Scientist: The target is a DUF302 domain-containing protein from Alphaproteobacteria: MSESLIVVVSSRPFEDTLNALVASVKHRQVEVFGIVDHAANARGAGLTLGRTTVVTFGGAKAGTPLMQAHQTLGLDLPLRVLVYETGEGQVRIAYREPRDILAGQGVAPDAFPSVGGMSAMLAAVSAEAPAGSPNRRRAPRQSSNRNG

The starting design is a 94-residue minibinder: MKLSEKEFRNVFNEGKKQGYDSSDILSVIYMTEYFYSKAYPDYPDDEKPTKKEIDKILEKILKNKEAFGYGFENISDEAVKAVVKVVYEEAQKR

Here is the predicted structure of the unmutated complex.
């Protein structure tokens, strides 16, 4: 089971990248459902972790048809994007390609138009957040094609 | 078909010059690439699309954007048509 992880390098500090990502999602009138600050959680447990924050977003219109057909996709929805800072201080955005997520559950992605929307949304917000002008891609892309 | 970094920037800048919203331009670029790669999975990234191929992709986007979610339903048909045209014209320079 080979799933692509899409990673994009940000030229901006962590907080600027995170805030720009959230703003990009909200500009598209998409609801942010949650933000998980893993580094803060680690600190609360007496542990140390570099900045690692998950943003979840989406909407019922896109996700409900998928879950009507395959209710177990509720495990993988709403969409999630990770913003993190490496030990070397590089800020990155990461996400899984939606067609790989569906394939991992044995679901054929071509039957659902919202899968294309998911892919385009993730690509767009991850291109927009790292810089003032969007860039195609700045980080290594493992075995991915045009969509991951 | 997938735009190179230079082509991407040219399309984005031209869409902005024509007065379209940055997020709409990005959304349409990636949707165009998504549907093109799905329709023609064996084509190389630098394939020069034909007008017929692009018109088919445009039709797919217009028919499906309401179901895409993620704000695509808010992008006007006019904006979709304009940005897809810019993508096509830029790819013709290959």
């Amino acid at each position: 089971m080979s799933e692509s992880l899409i990673v994009v390098v940000s030229s901006r500090p962590f907080e600027d990248t995170l805030n720009a990502l959230v703003a990009s999602v909200k500009h598209r009138q998409v609801e942010v459902f949650g933000i998980v600050d893993h580094a803060a959680n680690a600190r609360g447990a007496g542990l140390t972790l570099g900045r690692t924050t998950v943003v979840t977003f989406g909407g019922a219109k896109a996700g409900t048809p998928l879950m009507q057909a395959h209710q177990t996709l509720g495990l993988d929805l709403p969409l999630r994007v990770l913003v993190y800072e490496t030990g070397e201080g590089q800020v990155r955005i990461a996400y899984r390609e939606p067609r790989d997520i569906l394939a991992g559950q044995g679901v054929a992605p071509d039957a659902f138009p919202s899968v294309g929307g998911m892919s385009a949304m993730l690509a767009a917000v991850s291109a927009e957040a790292p810089a003032g002008s969007p860039n195609r891609r700045r980080a290594p892309r493992q075995s991915s094609n045009r969509n991951g | 078909m997938k735009l190179s970094e230079k082509e991407f920037r040219n399309v984005f800048n031209e869409g902005k010059k024509q007065g379209y919203d940055s997020s709409d331009i990005l959304s349409v670029i990636y949707m165009t690439e998504y549907f093109y790669s799905k329709a023609y999975p064996d084509y190389p990234d630098d394939e020069k699309p034909t007008k017929k191929e692009i018109d088919k992709i445009l039709e797919k986007i217009l028919k499906n954007k309401e179901a895409f979610g993620y704000g695509f339903e808010n992008i006007s048909d006019e904006a979709v048509k304009a940005v897809v045209k810019v993508v096509y014209e830029e790819a013709q320079k290959r």

Where do they meet?

Colleague: The binder's second helix lies along target G116 to E128, near H27 and R28. Its N-terminal region meets the target's P134–R136 loop, while its third helix and following loop reach target P113, A62 and L79. All structures here are computed, so every binding effect is a prediction rather than a measurement.

Scientist: With the start as our reference, does F8W+Y70T weaken binding?

Colleague: Yes, predicted binding is far weaker. Binder F8 normally rests against target P134, N135 and R136, and Y70 nestles among target V30, A62, L79, G117, M118 and M121. The mutant has no reliable placement. Threonine probably leaves that nonpolar patch uncovered, but either substitution could be responsible.

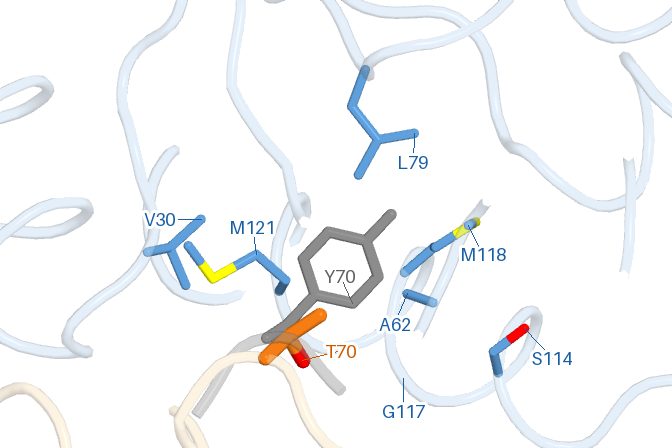
Y70T beside target V30, L79, M118 and M121, with the old side chain gray, the new one orange and target residues blue. Here and below, any dashes link polar atoms that lie close in one sampled model; the text follows the consensus of the predictions, so the two can differ.

Scientist: Is S27D+F68M deleterious to binding?

Colleague: No, it is predicted to be advantageous, and becomes the reference. In helix 2, S27 only grazes target R28, whereas D27 forms a salt bridge with it. In helix 3, M68 keeps contact with target P113. Binder S23 and Y30 also gain hydrogen bonds to target E128 and R136, respectively. Charge pairing plausibly helps, though neither substitution is isolated.

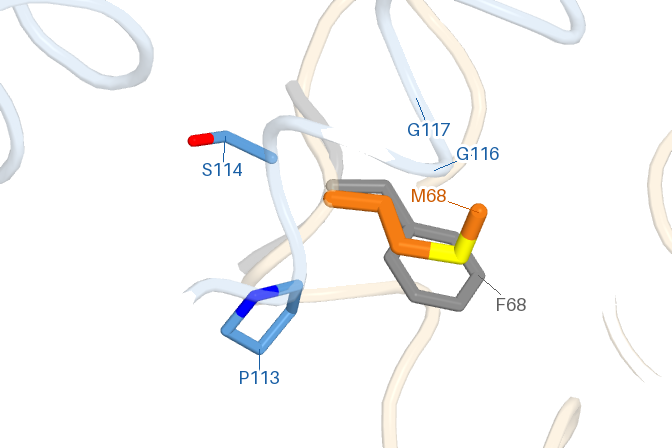
F68M beside target P113 and G117.

Scientist: Hypothetically, would L3Q+S23Q make binding worse or better?

Colleague: Neither, by prediction, so the reference stays. Binder position 3 bonds to target R136 through backbone, which glutamine preserves. Q23 adds a hydrogen bond to target H27, but binder D21 and Y30 lose theirs to target H27 and R136, perhaps cancelling the gain.

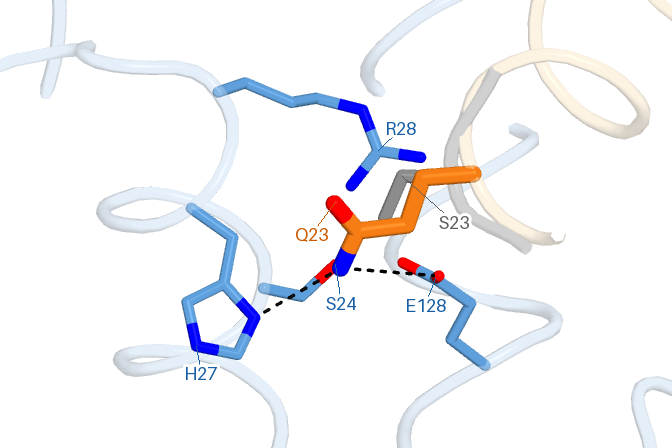
S23Q near target H27, R28 and E128.

Scientist: Does S23Y+L26A make this a weaker binder?

Colleague: Yes, much weaker in the model. Y23 lies against target H27, E128 and P134 without serine's hydrogen bond, and binder D21 loses its bond too. Alanine hardly reaches target E128 and P134, where L26 rests. Both lost packing and lost polar contacts may contribute.

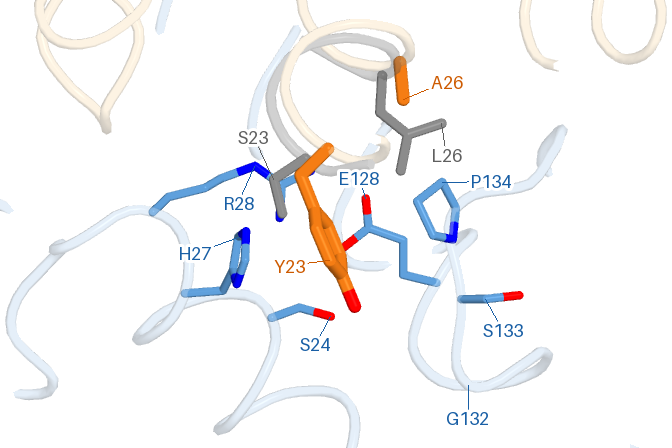
S23Y+L26A near target H27, E128 and P134.

Scientist: Is L3M+F12W deleterious?

Colleague: No, it is predicted to be neutral, and is not kept. M3 retains the backbone bond to target R136, and W12, in helix 1, covers target P134 as phenylalanine does. The larger ring finds no new partner.

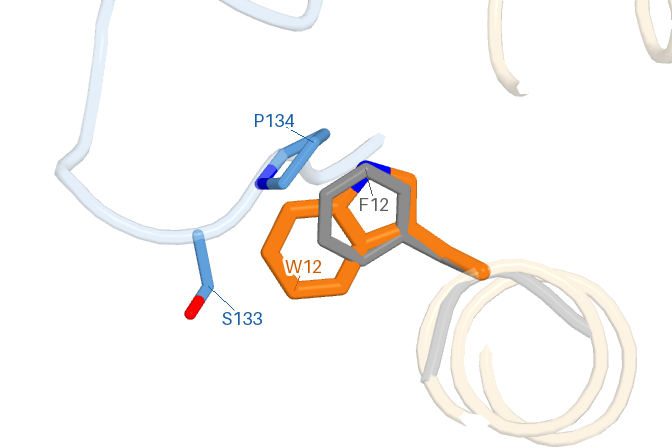
F12W beside target S133 and P134.

Scientist: Would Y30E make binding worse or better?

Colleague: Neither, as computed, so Y30 stays. Its ring lies along target A120, A123, A124 and A127, and it hydrogen-bonds to R136. Glutamate gives up A127 but forms a salt bridge with that arginine, which may offset the reduced packing.

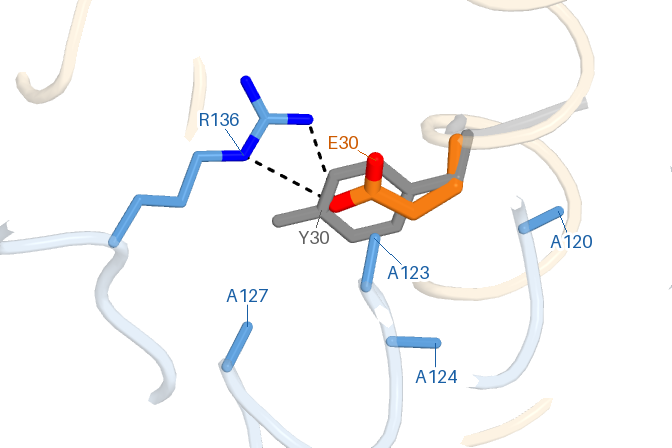
Y30E among target A120, A123, A124, A127 and R136.

Scientist: Does L26N weaken binding?

Colleague: Yes, the predicted loss is large. N26 still touches target P134 and hydrogen-bonds to E128, but binder S23 and Y30 lose their hydrogen bonds. A polar amide seems a poor replacement for leucine's nonpolar bulk, even with a bonding partner available.

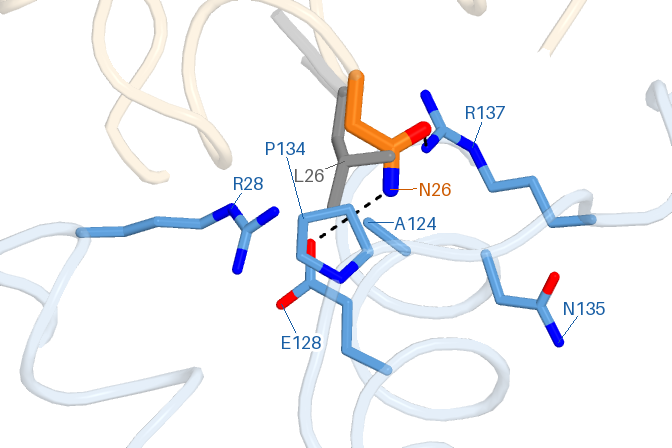
L26N near target E128 and P134.

Scientist: Is F12R+L26F deleterious to binding?

Colleague: No, the modelled effect is neutral, leaving the reference unchanged. R12 loses target P134 and finds no lasting partner, while F26 settles against target A127 and E128. Position 26 apparently accepts another large hydrophobe, though opposing effects could be hidden in this pair.

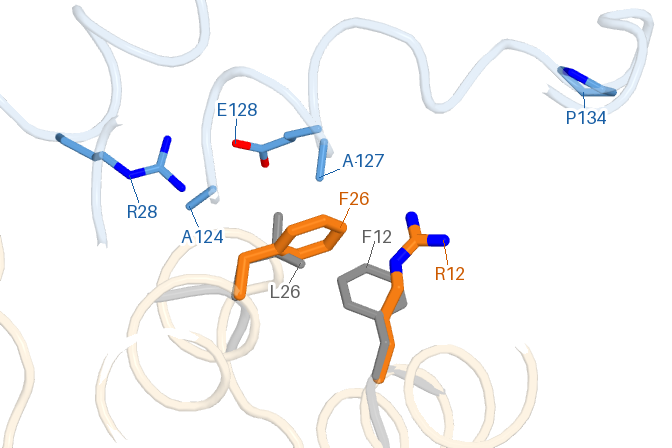
F12R+L26F with target A127, E128 and P134.

Scientist: Would E5K make the binder worse or better?

Colleague: Neither, in the prediction, and it is not kept. E5, in helix 1, only brushes the target loop. Lysine leans on target R136, while binder F8 loses target P134 and binder Y30 loses its hydrogen bond. Charge here seems to matter little.

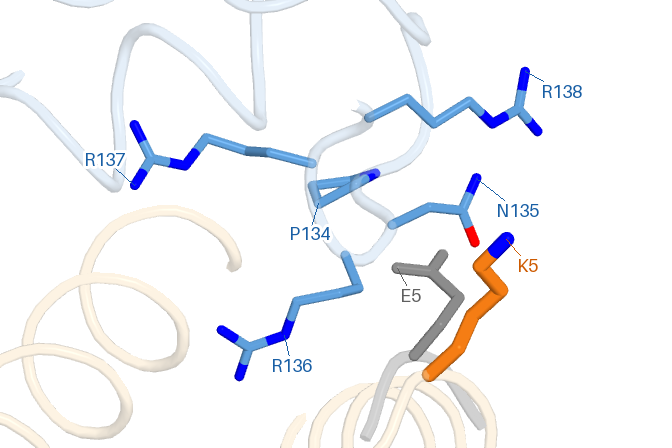
E5K beside target N135, R136 and R137.

Scientist: Does S23I+K38S make this a weaker binder?

Colleague: Yes, it is expected to be weaker. I23 touches target H27 and R28, but its side chain cannot hydrogen-bond to E128, and binder D21 again loses its bond. Shortening K38, in helix 2, removes contact with target D110. Either substitution could account for the decline.

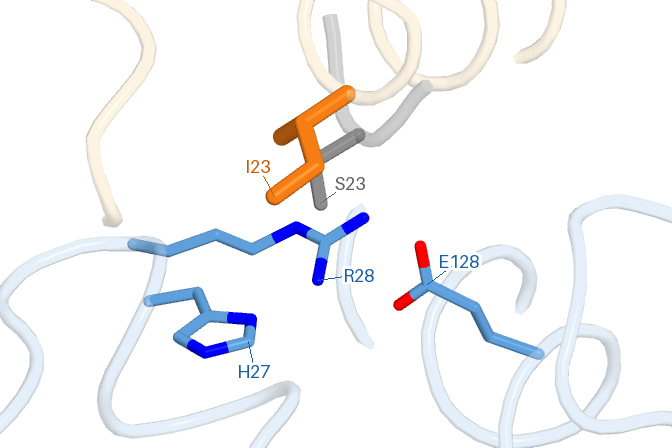
S23I near target H27, R28 and E128.

Scientist: Is K2R deleterious?

Colleague: No, it is computed to be neutral, so K2 stays. This loop lysine sits near the similarly charged target R138. Arginine adds contact with target R136 but is close to both positive side chains, so any repulsion presumably persists.

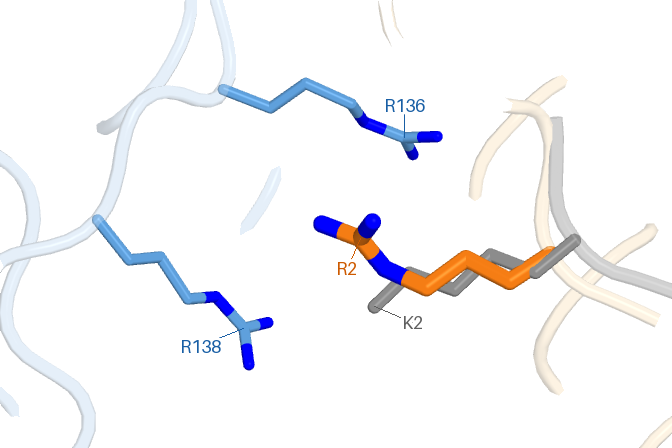
K2R beside target R136 and R138.

Scientist: Hypothetically, would K38E+Q92S make binding worse or better?

Colleague: Better, by prediction, and this mutant becomes the reference. E38 still touches target D110, despite their like charges, and adds a salt bridge to target R99. Binder position 92, in helix 4, has no stable target contact before or after. That points toward K38E without isolating it.

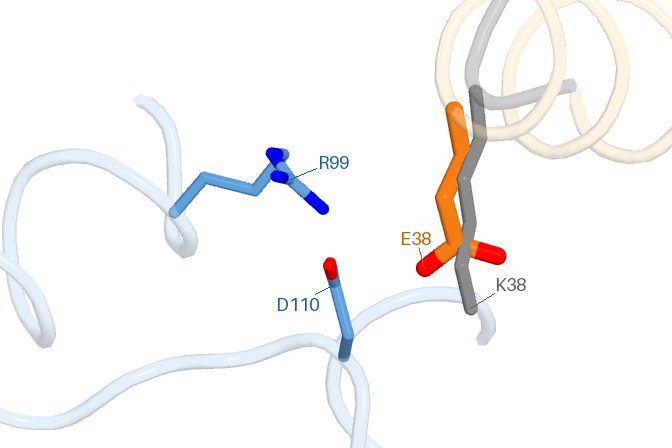
K38E with target R99 and D110.

Scientist: Does S23H weaken binding?

Colleague: Yes, modelled binding is weaker. Histidine keeps the hydrogen bond to target E128 and adds one to H27, while binder D21 loses its own. Every larger residue tried at 23 costs that bond, suggesting crowding. However, the glutamine mutant holds level, so this loss is not the whole explanation.

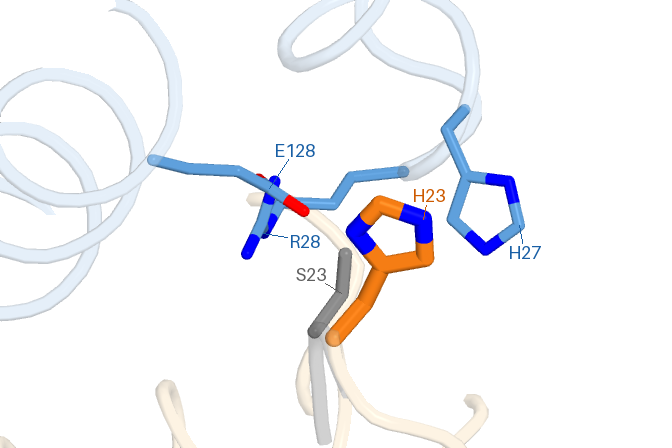
S23H near target H27, R28 and E128.

Scientist: Is M31A deleterious to binding?

Colleague: No, it is predicted to be advantageous, and becomes the reference. M31, in helix 2, presses on target G116 and A120, whereas alanine just skims A120. Binder F35 now reaches target G116, and binder L26 reaches target A124, although E38 loses its salt bridge. A smaller side chain may let the helix settle closer to this glycine- and alanine-rich surface.

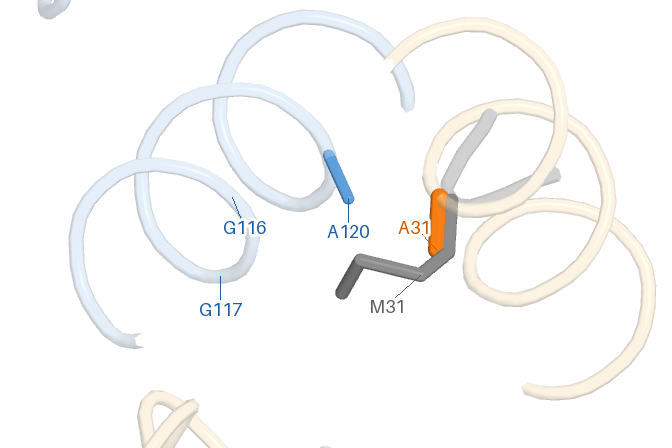
M31A facing target G116, G117 and A120.

Scientist: Would F35Y+Y70R make binding worse or better?

Colleague: Far worse, as predicted, with no dependable bound arrangement. In the reference, F35 touches target G116, and Y70 sits against target A62, L79, G117, M118 and M121. Burying a charge there is probably costly, but the added hydroxyl at binder position 35 may also contribute.

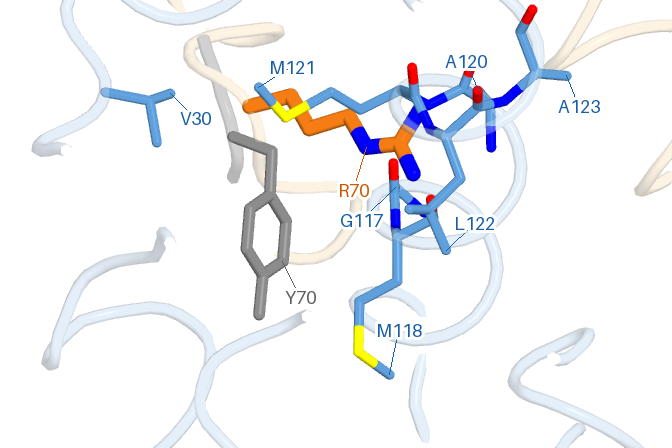
Y70R laid onto the reference's pose, near target V30, G117, M118 and M121.

Scientist: Which design comes out best overall?

Colleague: The one carrying S27D+M31A+K38E+F68M+Q92S, which has a confidently modelled interface and is predicted to bind far better than the start.

Its sequence is: MKLSEKEFRNVFNEGKKQGYDSSDILDVIYATEYFYSEAYPDYPDDEKPTKKEIDKILEKILKNKEAMGYGFENISDEAVKAVVKVVYEEASKR

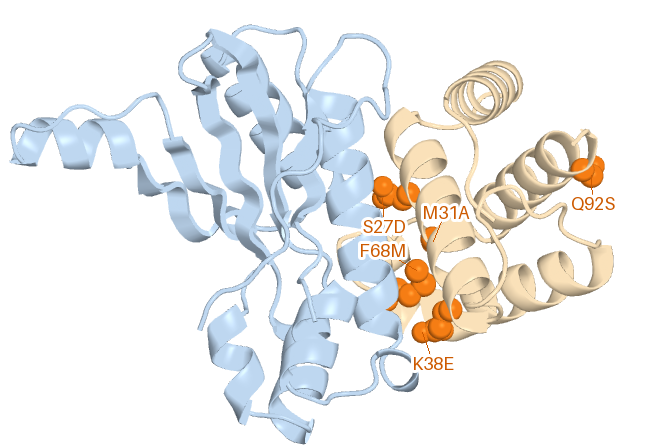
The final complex, with the target pale blue, the binder pale orange and side chains that differ from the start as orange spheres.

Scientist: What does this target want from a binder?

Colleague: The predictions favor a second helix that fits closely against the target, with a large hydrophobe at 26 and a small residue at 31. At 23 they favor serine, which bonds to target E128 while binder D21 engages target H27. Position 30 accepts tyrosine or glutamate facing target R136. Acidic residues at 27 and 38, near target R28 and R99, accompany gains, though each comes with another substitution and only D27 retains its salt bridge.

They also favor keeping Y70 on the nonpolar patch around target L79, M118 and M121, although that evidence comes from double mutants. Binder positions 2, 3, 5 and 12 appear tolerant. The substitutions to avoid are asparagine at 26 and histidine at 23 and, less certainly, alanine at 26, bulky hydrophobes at 23, and small or charged residues at 70.